# A nanobody against a YcgL domain protein

Our target is the YcgL domain-containing protein CVV10_02780, from Gammaproteobacteria.

Target sequence: MDDKRLLCTVYRSPKREGMYLYVRKDADLGELPEGLRKVFGAPALAMNLLLHAGRPLARVPVETVMTAIREQGFYLQMPPAESEPPLPLARNPDDA

Starting nanobody, numbered sequentially rather than by an antibody scheme: QVQLVETGGGLVQAGGSLRLSCVASGGTDSIYSVGWFRQAPGKERDFVAGIILALDVTYYQDSVKGRFTISRDNAKNTVYLQMNSLKPEDTAVYYCKAGVYIDRRRGLDGDVWGRGTLVTVSS

This is the structural model for those sequences.
Amino acid sequence: MDDKRLLCTVYRSPKREGMYLYVRKDADLGELPEGLRKVFGAPALAMNLLLHAGRPLARVPVETVMTAIREQGFYLQMPPAESEPPLPLARNPDDA
Amino acid sequence: QVQLVETGGGLVQAGGSLRLSCVASGGTDSIYSVGWFRQAPGKERDFVAGIILALDVTYYQDSVKGRFTISRDNAKNTVYLQMNSLKPEDTAVYYCKAGVYIDRRRGLDGDVWGRGTLVTVSS
Repeated sequence: MDDKRLLCTVYRSPKREGMYLYVRKDADLGELPEGLRKVFGAPALAMNLLLHAGRPLARVPVETVMTAIREQGFYLQMPPAESEPPLPLARNPDDA
Repeated sequence: QVQLVETGGGLVQAGGSLRLSCVASGGTDSIYSVGWFRQAPGKERDFVAGIILALDVTYYQDSVKGRFTISRDNAKNTVYLQMNSLKPEDTAVYYCKAGVYIDRRRGLDGDVWGRGTLVTVSS
């Protein structure tokens, strides 16, 4: 988190409308998790983008995206509010 | 608000196994991902394994791939890290982290961390 800027490439999923994948520019997409690559499909280039605190993103804090790329190599943006919430980790502990 | 509790840490001989649990409570329907991280003494915290719940996608740091398995039990609000073939270099405090939606309509996300559980692997 020492760098204030991160050059990233944004890909669009051909399989899931509204799903975007943010990675470092020049990331090797073959190093992404296999399961993610299968769900996402062949990445379609949307744009290159310089991330920094002065560039707000429409639906997510820019810092959240930068942190995810640095920690795990990618940020996955799910389709917007028309989607159901993500599946819970499990139902409430009392729901056997 | 989401709370996470890690359990299952302890002392184990090299070559042994442990299973860690990350039990979530409070607003668990807002959790979209869970990750395990570890921090050895004097080191930065490192990513270990993660799961994206909506996609059922798991992913691993190269150093643990093939030895560690992340899984979930939907009925118990629990994510597991099965650690096999443990080595002394796996010694660390292990943390779970949940990615949560704060406001789905505005797309605001947050992170919640557990307190950690100590794993010590003796040679």

Every structure and every verdict on binding here was computed, not measured.

## Round 1: V57N

We began in the binder's CDR2, where Val57 rested against the target's Gly35 and Leu36. With V57N, the predicted hold on the target was looser. The variant had no reliable pose, so we can only infer that a polar amide suited this nonpolar spot poorly.

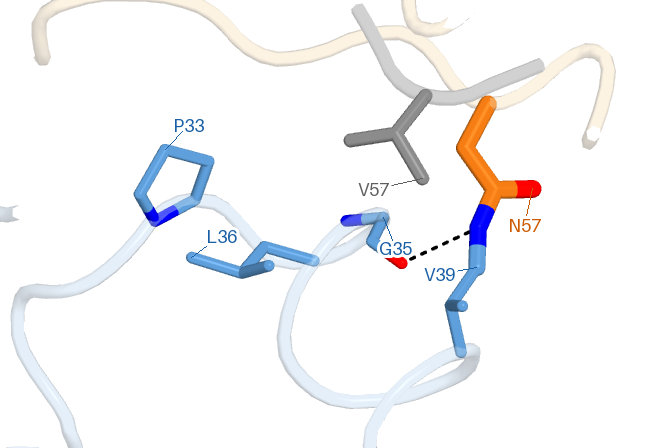
V57N beside target Pro33, Gly35, Leu36 and Val39, with the old side chain gray, the new one orange and target residues blue. In every panel, a dashed line is a polar contact in that particular model; some don't hold up in repeat predictions, and the text doesn't count them.

## Round 2: L108R

The binder's Leu108, in CDR3, grazed target Arg59. L108R came out as preserving predicted affinity. The arginine likewise only brushed Arg59, and although binder Asp109 lost its hydrogen bond to target Tyr75, that carried no apparent cost.

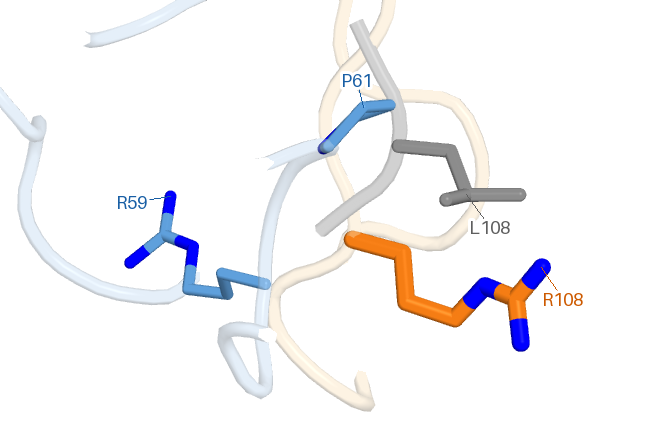
L108R with target Arg59 and Pro61.

## Round 3: R106S

Nearby, binder Arg106 also skimmed target Arg59. The R106S variant's predicted engagement remained steady. Serine kept the same faint contact, suggesting that the long, charged side chain had contributed little.

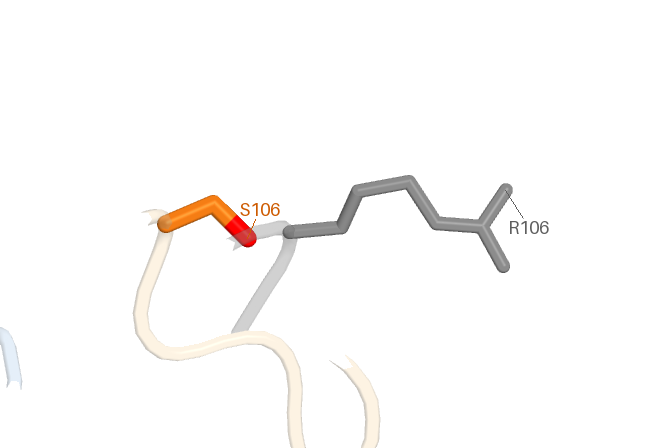
R106S, with no target residue near enough to draw.

## Round 4: D109M

Next came Asp109 in CDR3, hydrogen-bonded to target Tyr75. D109M was flagged as probably tighter than the best design so far, and was carried forward. Met109 lay against target Met78 and made a backbone-to-backbone hydrogen bond with target Arg59. A flexible, nonpolar side chain plausibly suited this surface better than a carboxylate, which is costly to strip of water.

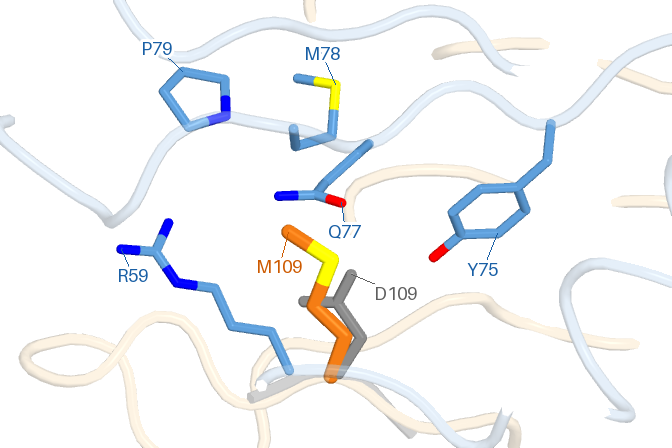
D109M with target Arg59, Tyr75, Gln77, Met78 and Pro79, the old binder overlaid on the new pose.

## Round 5: Y59K

Back in CDR2, Tyr59 touched the target's Pro33, Gln72 and Phe74, and hydrogen-bonded to Gln72. When Y59K was introduced, predicted binding was greatly weakened. No dependable pose emerged. Presumably lysine could not replace a ring that offered both a broad nonpolar face and a well-placed hydroxyl.

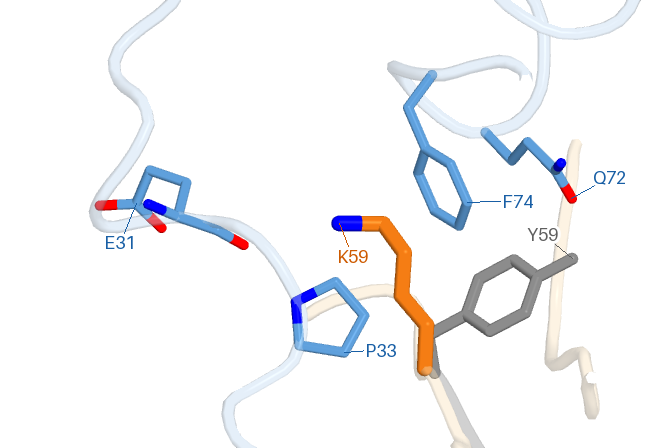
Y59K with target Glu31, Pro33, Gln72 and Phe74.

## Round 6: T58S

Its neighbor, binder Thr58, just reached target Pro33. T58S left the modelled hold neither tighter nor looser. Serine made no lasting contact, so threonine's extra methyl group seemed dispensable.

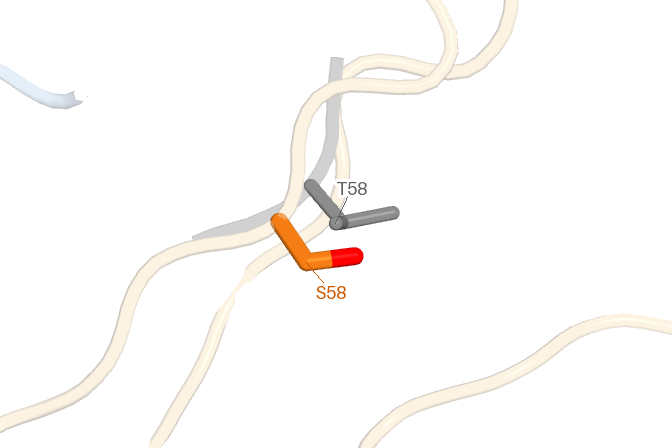
T58S, with no target residue within drawing range.

## Round 7: G107S

Gly107, in CDR3, lightly touched target Arg59 and Pro80. G107S was predicted to enhance affinity, and we kept it. The pose shifted, and Ser107's backbone hydrogen-bonded to Arg59. Binder Arg106 took over from Arg104 against target Ala81, while binder Met109 moved from target Met78 to Arg59. Since the new bond used the backbone, serine may have helped by shaping the loop.

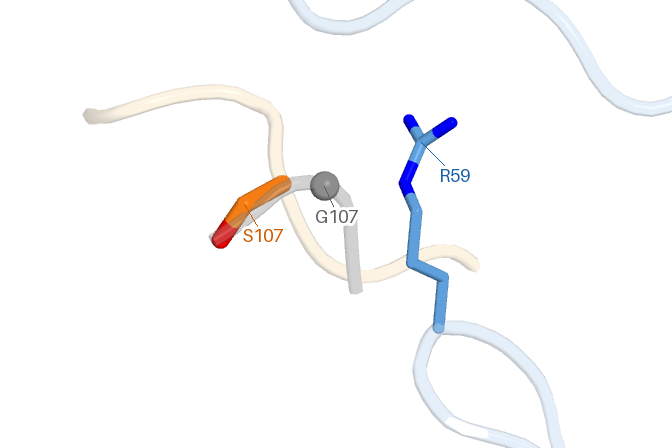
G107S with target Arg59, the old binder overlaid on the new pose.

## Round 8: G110I

Another CDR3 glycine, Gly110, had no persistent target contact. The G110I variant's predicted engagement faded. Isoleucine made no contact either, but the pose moved. Binder Leu55 gained target Met78, while binder Ile52 left target Leu76, and the binder's Tyr32 and Tyr101 lost hydrogen bonds to target Tyr75 and Pro79. The effect was probably indirect, through the conformation of this particular loop.

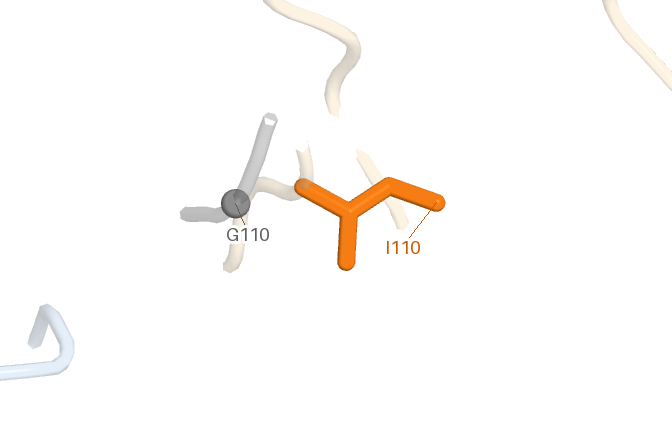
G110I, with no target residue close enough to show.

## Round 9: Y101N

Tyr101, also in CDR3, hydrogen-bonded to the backbone of target Pro79. Y101N was flagged as probably looser than the best design so far. Asparagine found no stable contact, and in the shifted pose the binder's Tyr32, Arg106 and Ser107 lost their links to target Tyr75, Ala81 and Arg59, respectively. Perhaps the large ring had helped brace this arrangement.

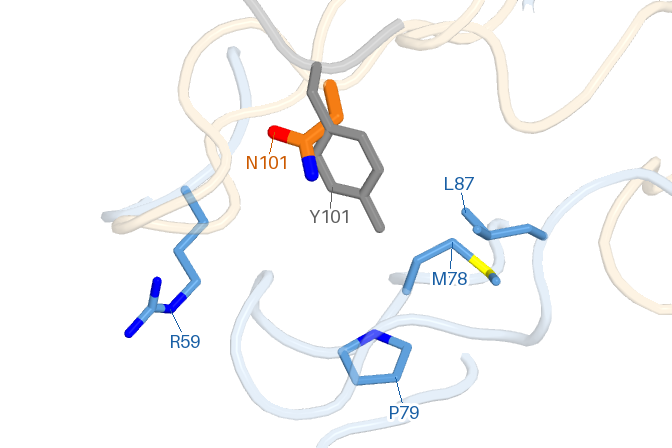
Y101N with target Arg59, Met78, Pro79 and Leu87.

## Round 10: I52P

In CDR2, Ile52 sat against Leu76, a strand residue of the target. Introducing I52P weakened predicted binding sharply. The variant could not be placed with confidence. Proline shortens the nonpolar reach and constrains the backbone, and either could have been responsible.

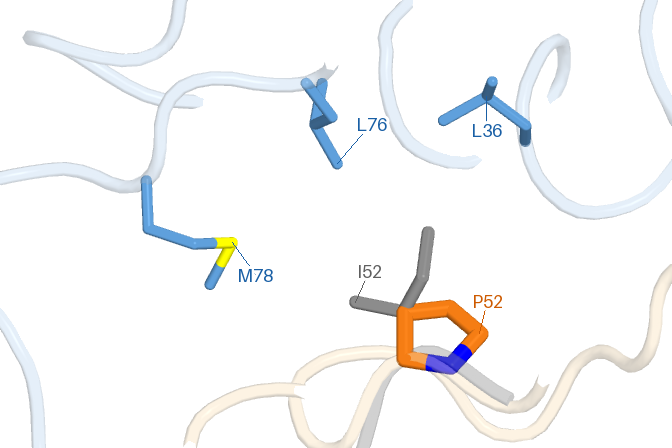
I52P with target Leu36, Leu76 and Met78, the variant overlaid on the earlier pose.

## Round 11: D111K

Asp111, in CDR3, made glancing contact with target Thr64. With D111K, the computed hold was looser. Lysine still grazed Thr64, but binder Tyr101 lost its bond to target Pro79, and binder Met109 left target Arg59. The charge reversal may have unsettled the loop; the local contact explained nothing.

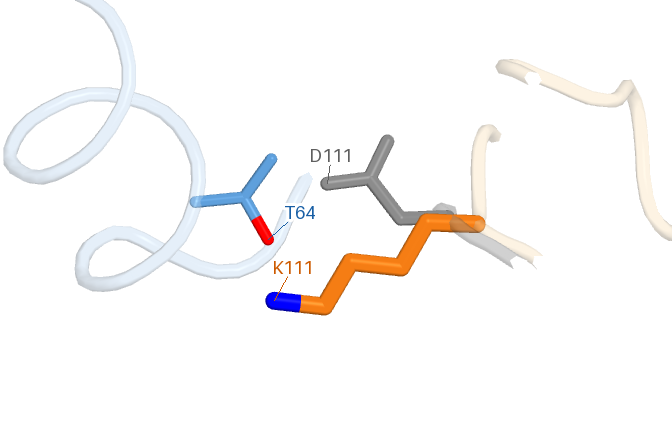
D111K with target Thr64.

## Round 12: Y101F

We returned to binder Tyr101 and its hydrogen bond to the backbone of target Pro79. Y101F enhanced predicted affinity and became the best design so far. Lacking the hydroxyl, Phe101 settled against target Met78. Taken with the asparagine result, this suggests that the aromatic ring mattered more than the hydrogen bond.

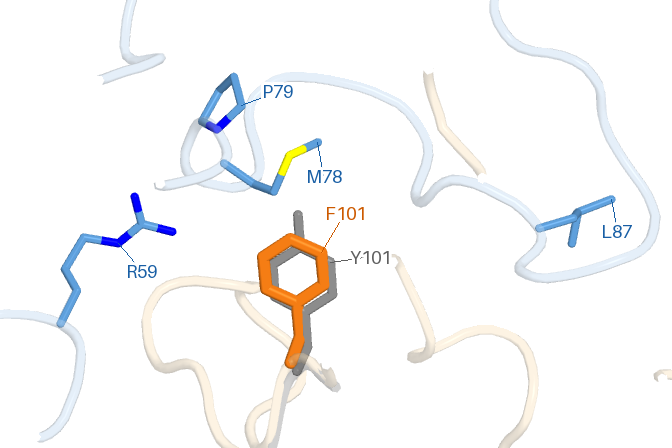
Y101F with target Arg59, Met78, Pro79 and Leu87.

## Round 13: L55V/G99L/F101Y

Here three edits came together, L55V/G99L/F101Y. In CDR2, Leu55 touched target Arg16, Met19 and Val39; in CDR3, Gly99 had no regular partner and Phe101 leaned on target Met78. Predicted engagement intensified, and all three were carried forward.

In a shifted pose, Val55 nestled against target Val39 and Met78, Leu99 brushed target Thr64, and the restored Tyr101 only grazed Met78. Binder Tyr32 gained contact with target Tyr75 and a hydrogen bond to the backbone of target Leu76. Binder Arg45 lost its salt bridge to target Glu71, and binder Arg106 and Ser107 lost backbone bonds to target Arg59. Better seating on the target's strand may have outweighed those losses, but no single edit can take the credit.

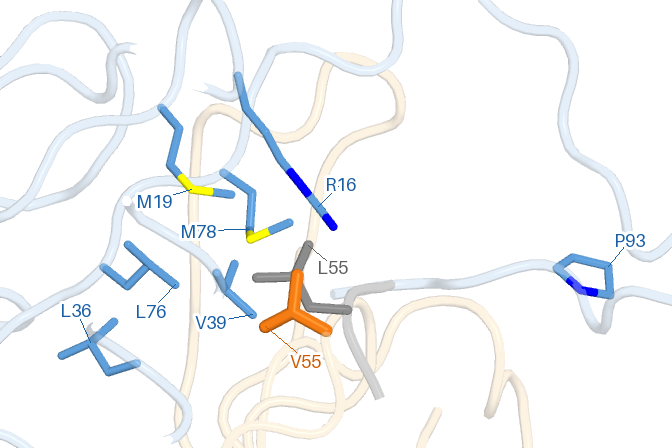
L55V with target Arg16, Met19, Leu36, Val39, Leu76, Met78 and Pro93.

## Round 14: G110I

G110I came up again, with binder Gly110 still lacking a lasting contact. This time it was flagged as probably far tighter than the best design so far, and we kept it. Ile110 itself still held nothing on the target. But the pose shifted, and binder Ser107 now touched target Val60 and hydrogen-bonded to target Gln77 and the backbone of Arg59.

Why the reversal from round 8? The designs differed only at binder positions 55 and 99. Isoleucine restricts a backbone far more than glycine, and that restriction apparently helped only in the new setting.

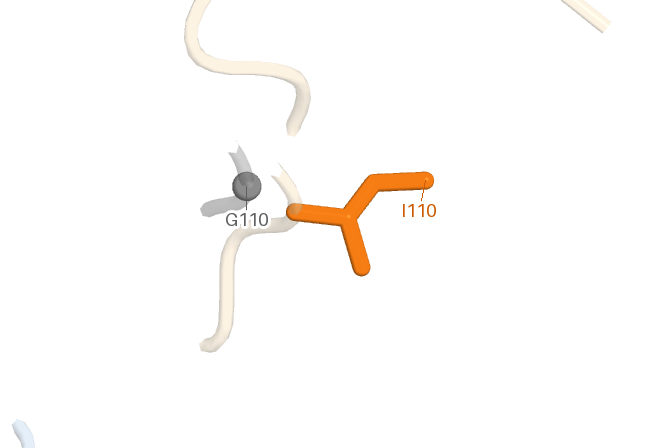
G110I in the updated binder, with no target residue near enough to draw.

## Round 15: G26D/A54M/K97R

G26D/A54M/K97R spanned all three binding loops. Gly26 had no sustained contact, Ala54 skimmed target Met78, and Lys97 skimmed target Glu71. With these edits introduced, predicted binding was essentially unchanged, and they were not kept.

Asp26 stayed clear of the target, Met54 pressed against Met78, and Arg97 formed a salt bridge with Glu71. Binder Tyr59 also gained target Pro33, and binder Arg104 bonded to the backbone of target Pro79. The contacts don't explain why these additions brought no gain.

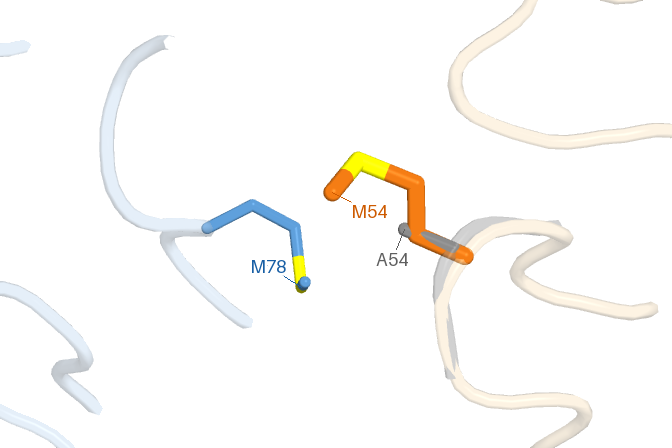
A54M with target Met78.

## Round 16: T28L/Y32M/R104Y

In T28L/Y32M/R104Y, binder Thr28 and Arg104 had no consistent contacts, whereas Tyr32, in CDR1, lay against target Tyr75 and Met78 and bonded to the backbone of Leu76. The predicted hold became much looser.

Met32 kept only Met78, Leu28 engaged nothing, and Tyr104 brushed target Ala81 and Glu84. As the pose moved, the binder's Ala54, Val57 and Tyr59 gained target Met78, Gly35 and Pro33, respectively. However, binder Phe47 left target Glu71, and binder Ser107 lost target Val60 and its side-chain bond to Arg59. Removing Tyr32 is a plausible cause, though it was not tested alone.

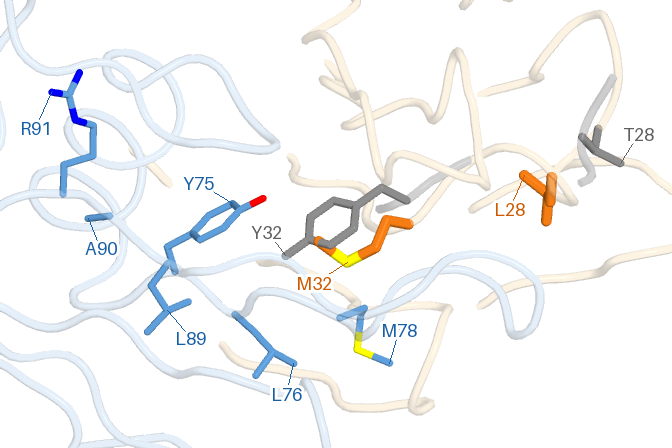
Y32M and T28L with target Tyr75, Leu76, Met78, Leu89, Ala90 and Arg91.

## Round 17: Y32K/M109P/I110A

Y32K/M109P/I110A changed binder Tyr32, with its contacts to target Tyr75, Leu76 and Met78; Met109, by now resting on Tyr75; and Ile110, which had no direct partner. The variant was predicted to lower affinity severely. It yielded no trustworthy pose. Two partners of Tyr75 were replaced while the CDR3 backbone was altered, and we cannot separate those effects.

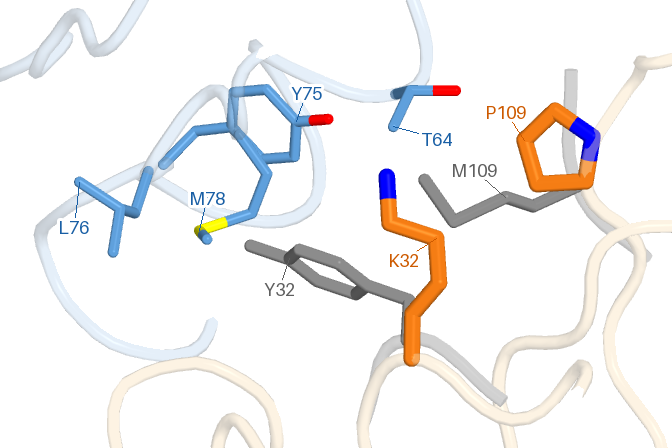
Y32K and M109P with target Thr64, Tyr75, Leu76 and Met78, the variant overlaid on the earlier pose.

## What this target wants

The best design overall came from round 14 and carried L55V/G99L/G107S/D109M/G110I. It was predicted to bind far better than the start, with a confidently modelled interface.

Final sequence: QVQLVETGGGLVQAGGSLRLSCVASGGTDSIYSVGWFRQAPGKERDFVAGIILAVDVTYYQDSVKGRFTISRDNAKNTVYLQMNSLKPEDTAVYYCKALVYIDRRRSLMIDVWGRGTLVTVSS

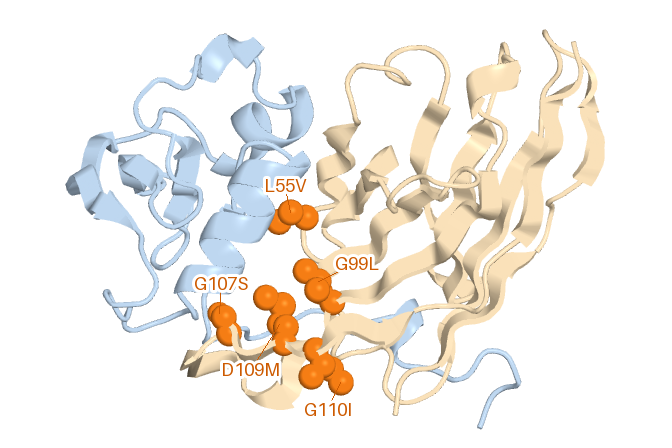
The final complex, with the target pale blue, the binder pale orange and side chains that differ from the start as orange spheres.

The predictions favor nonpolar and aromatic coverage of the target's stretch from Phe74 to Met78 and the neighboring helical residues. In CDR2, that means Ile52 on target Phe74 and Leu76, Val55 on Val39 and Met78, Val57 on Leu36, and the Tyr59 ring on Gln72 and Phe74. In CDR1, Tyr32 covers target Tyr75 and Met78 and bonds to the backbone of Leu76. The framework's Phe37 and Phe47 rest on target Glu71, though neither was varied.

In CDR3, the predictions favor a small polar Ser107 bonding to target Arg59 and Gln77, a nonpolar Met109 on target Tyr75, and an aromatic ring at 101. Leu108 touches target Pro61, although it tolerated arginine early on. Ile110 appears to help indirectly, and did so only once Val55 and Leu99 were present.

They argue against proline at binder position 52, asparagine at 57 or 101, lysine at 59 or 111 and, less certainly, replacing Tyr32. Above all, they favor judging each edit in its current setting, since added contacts did not always help and the same edit could go either way.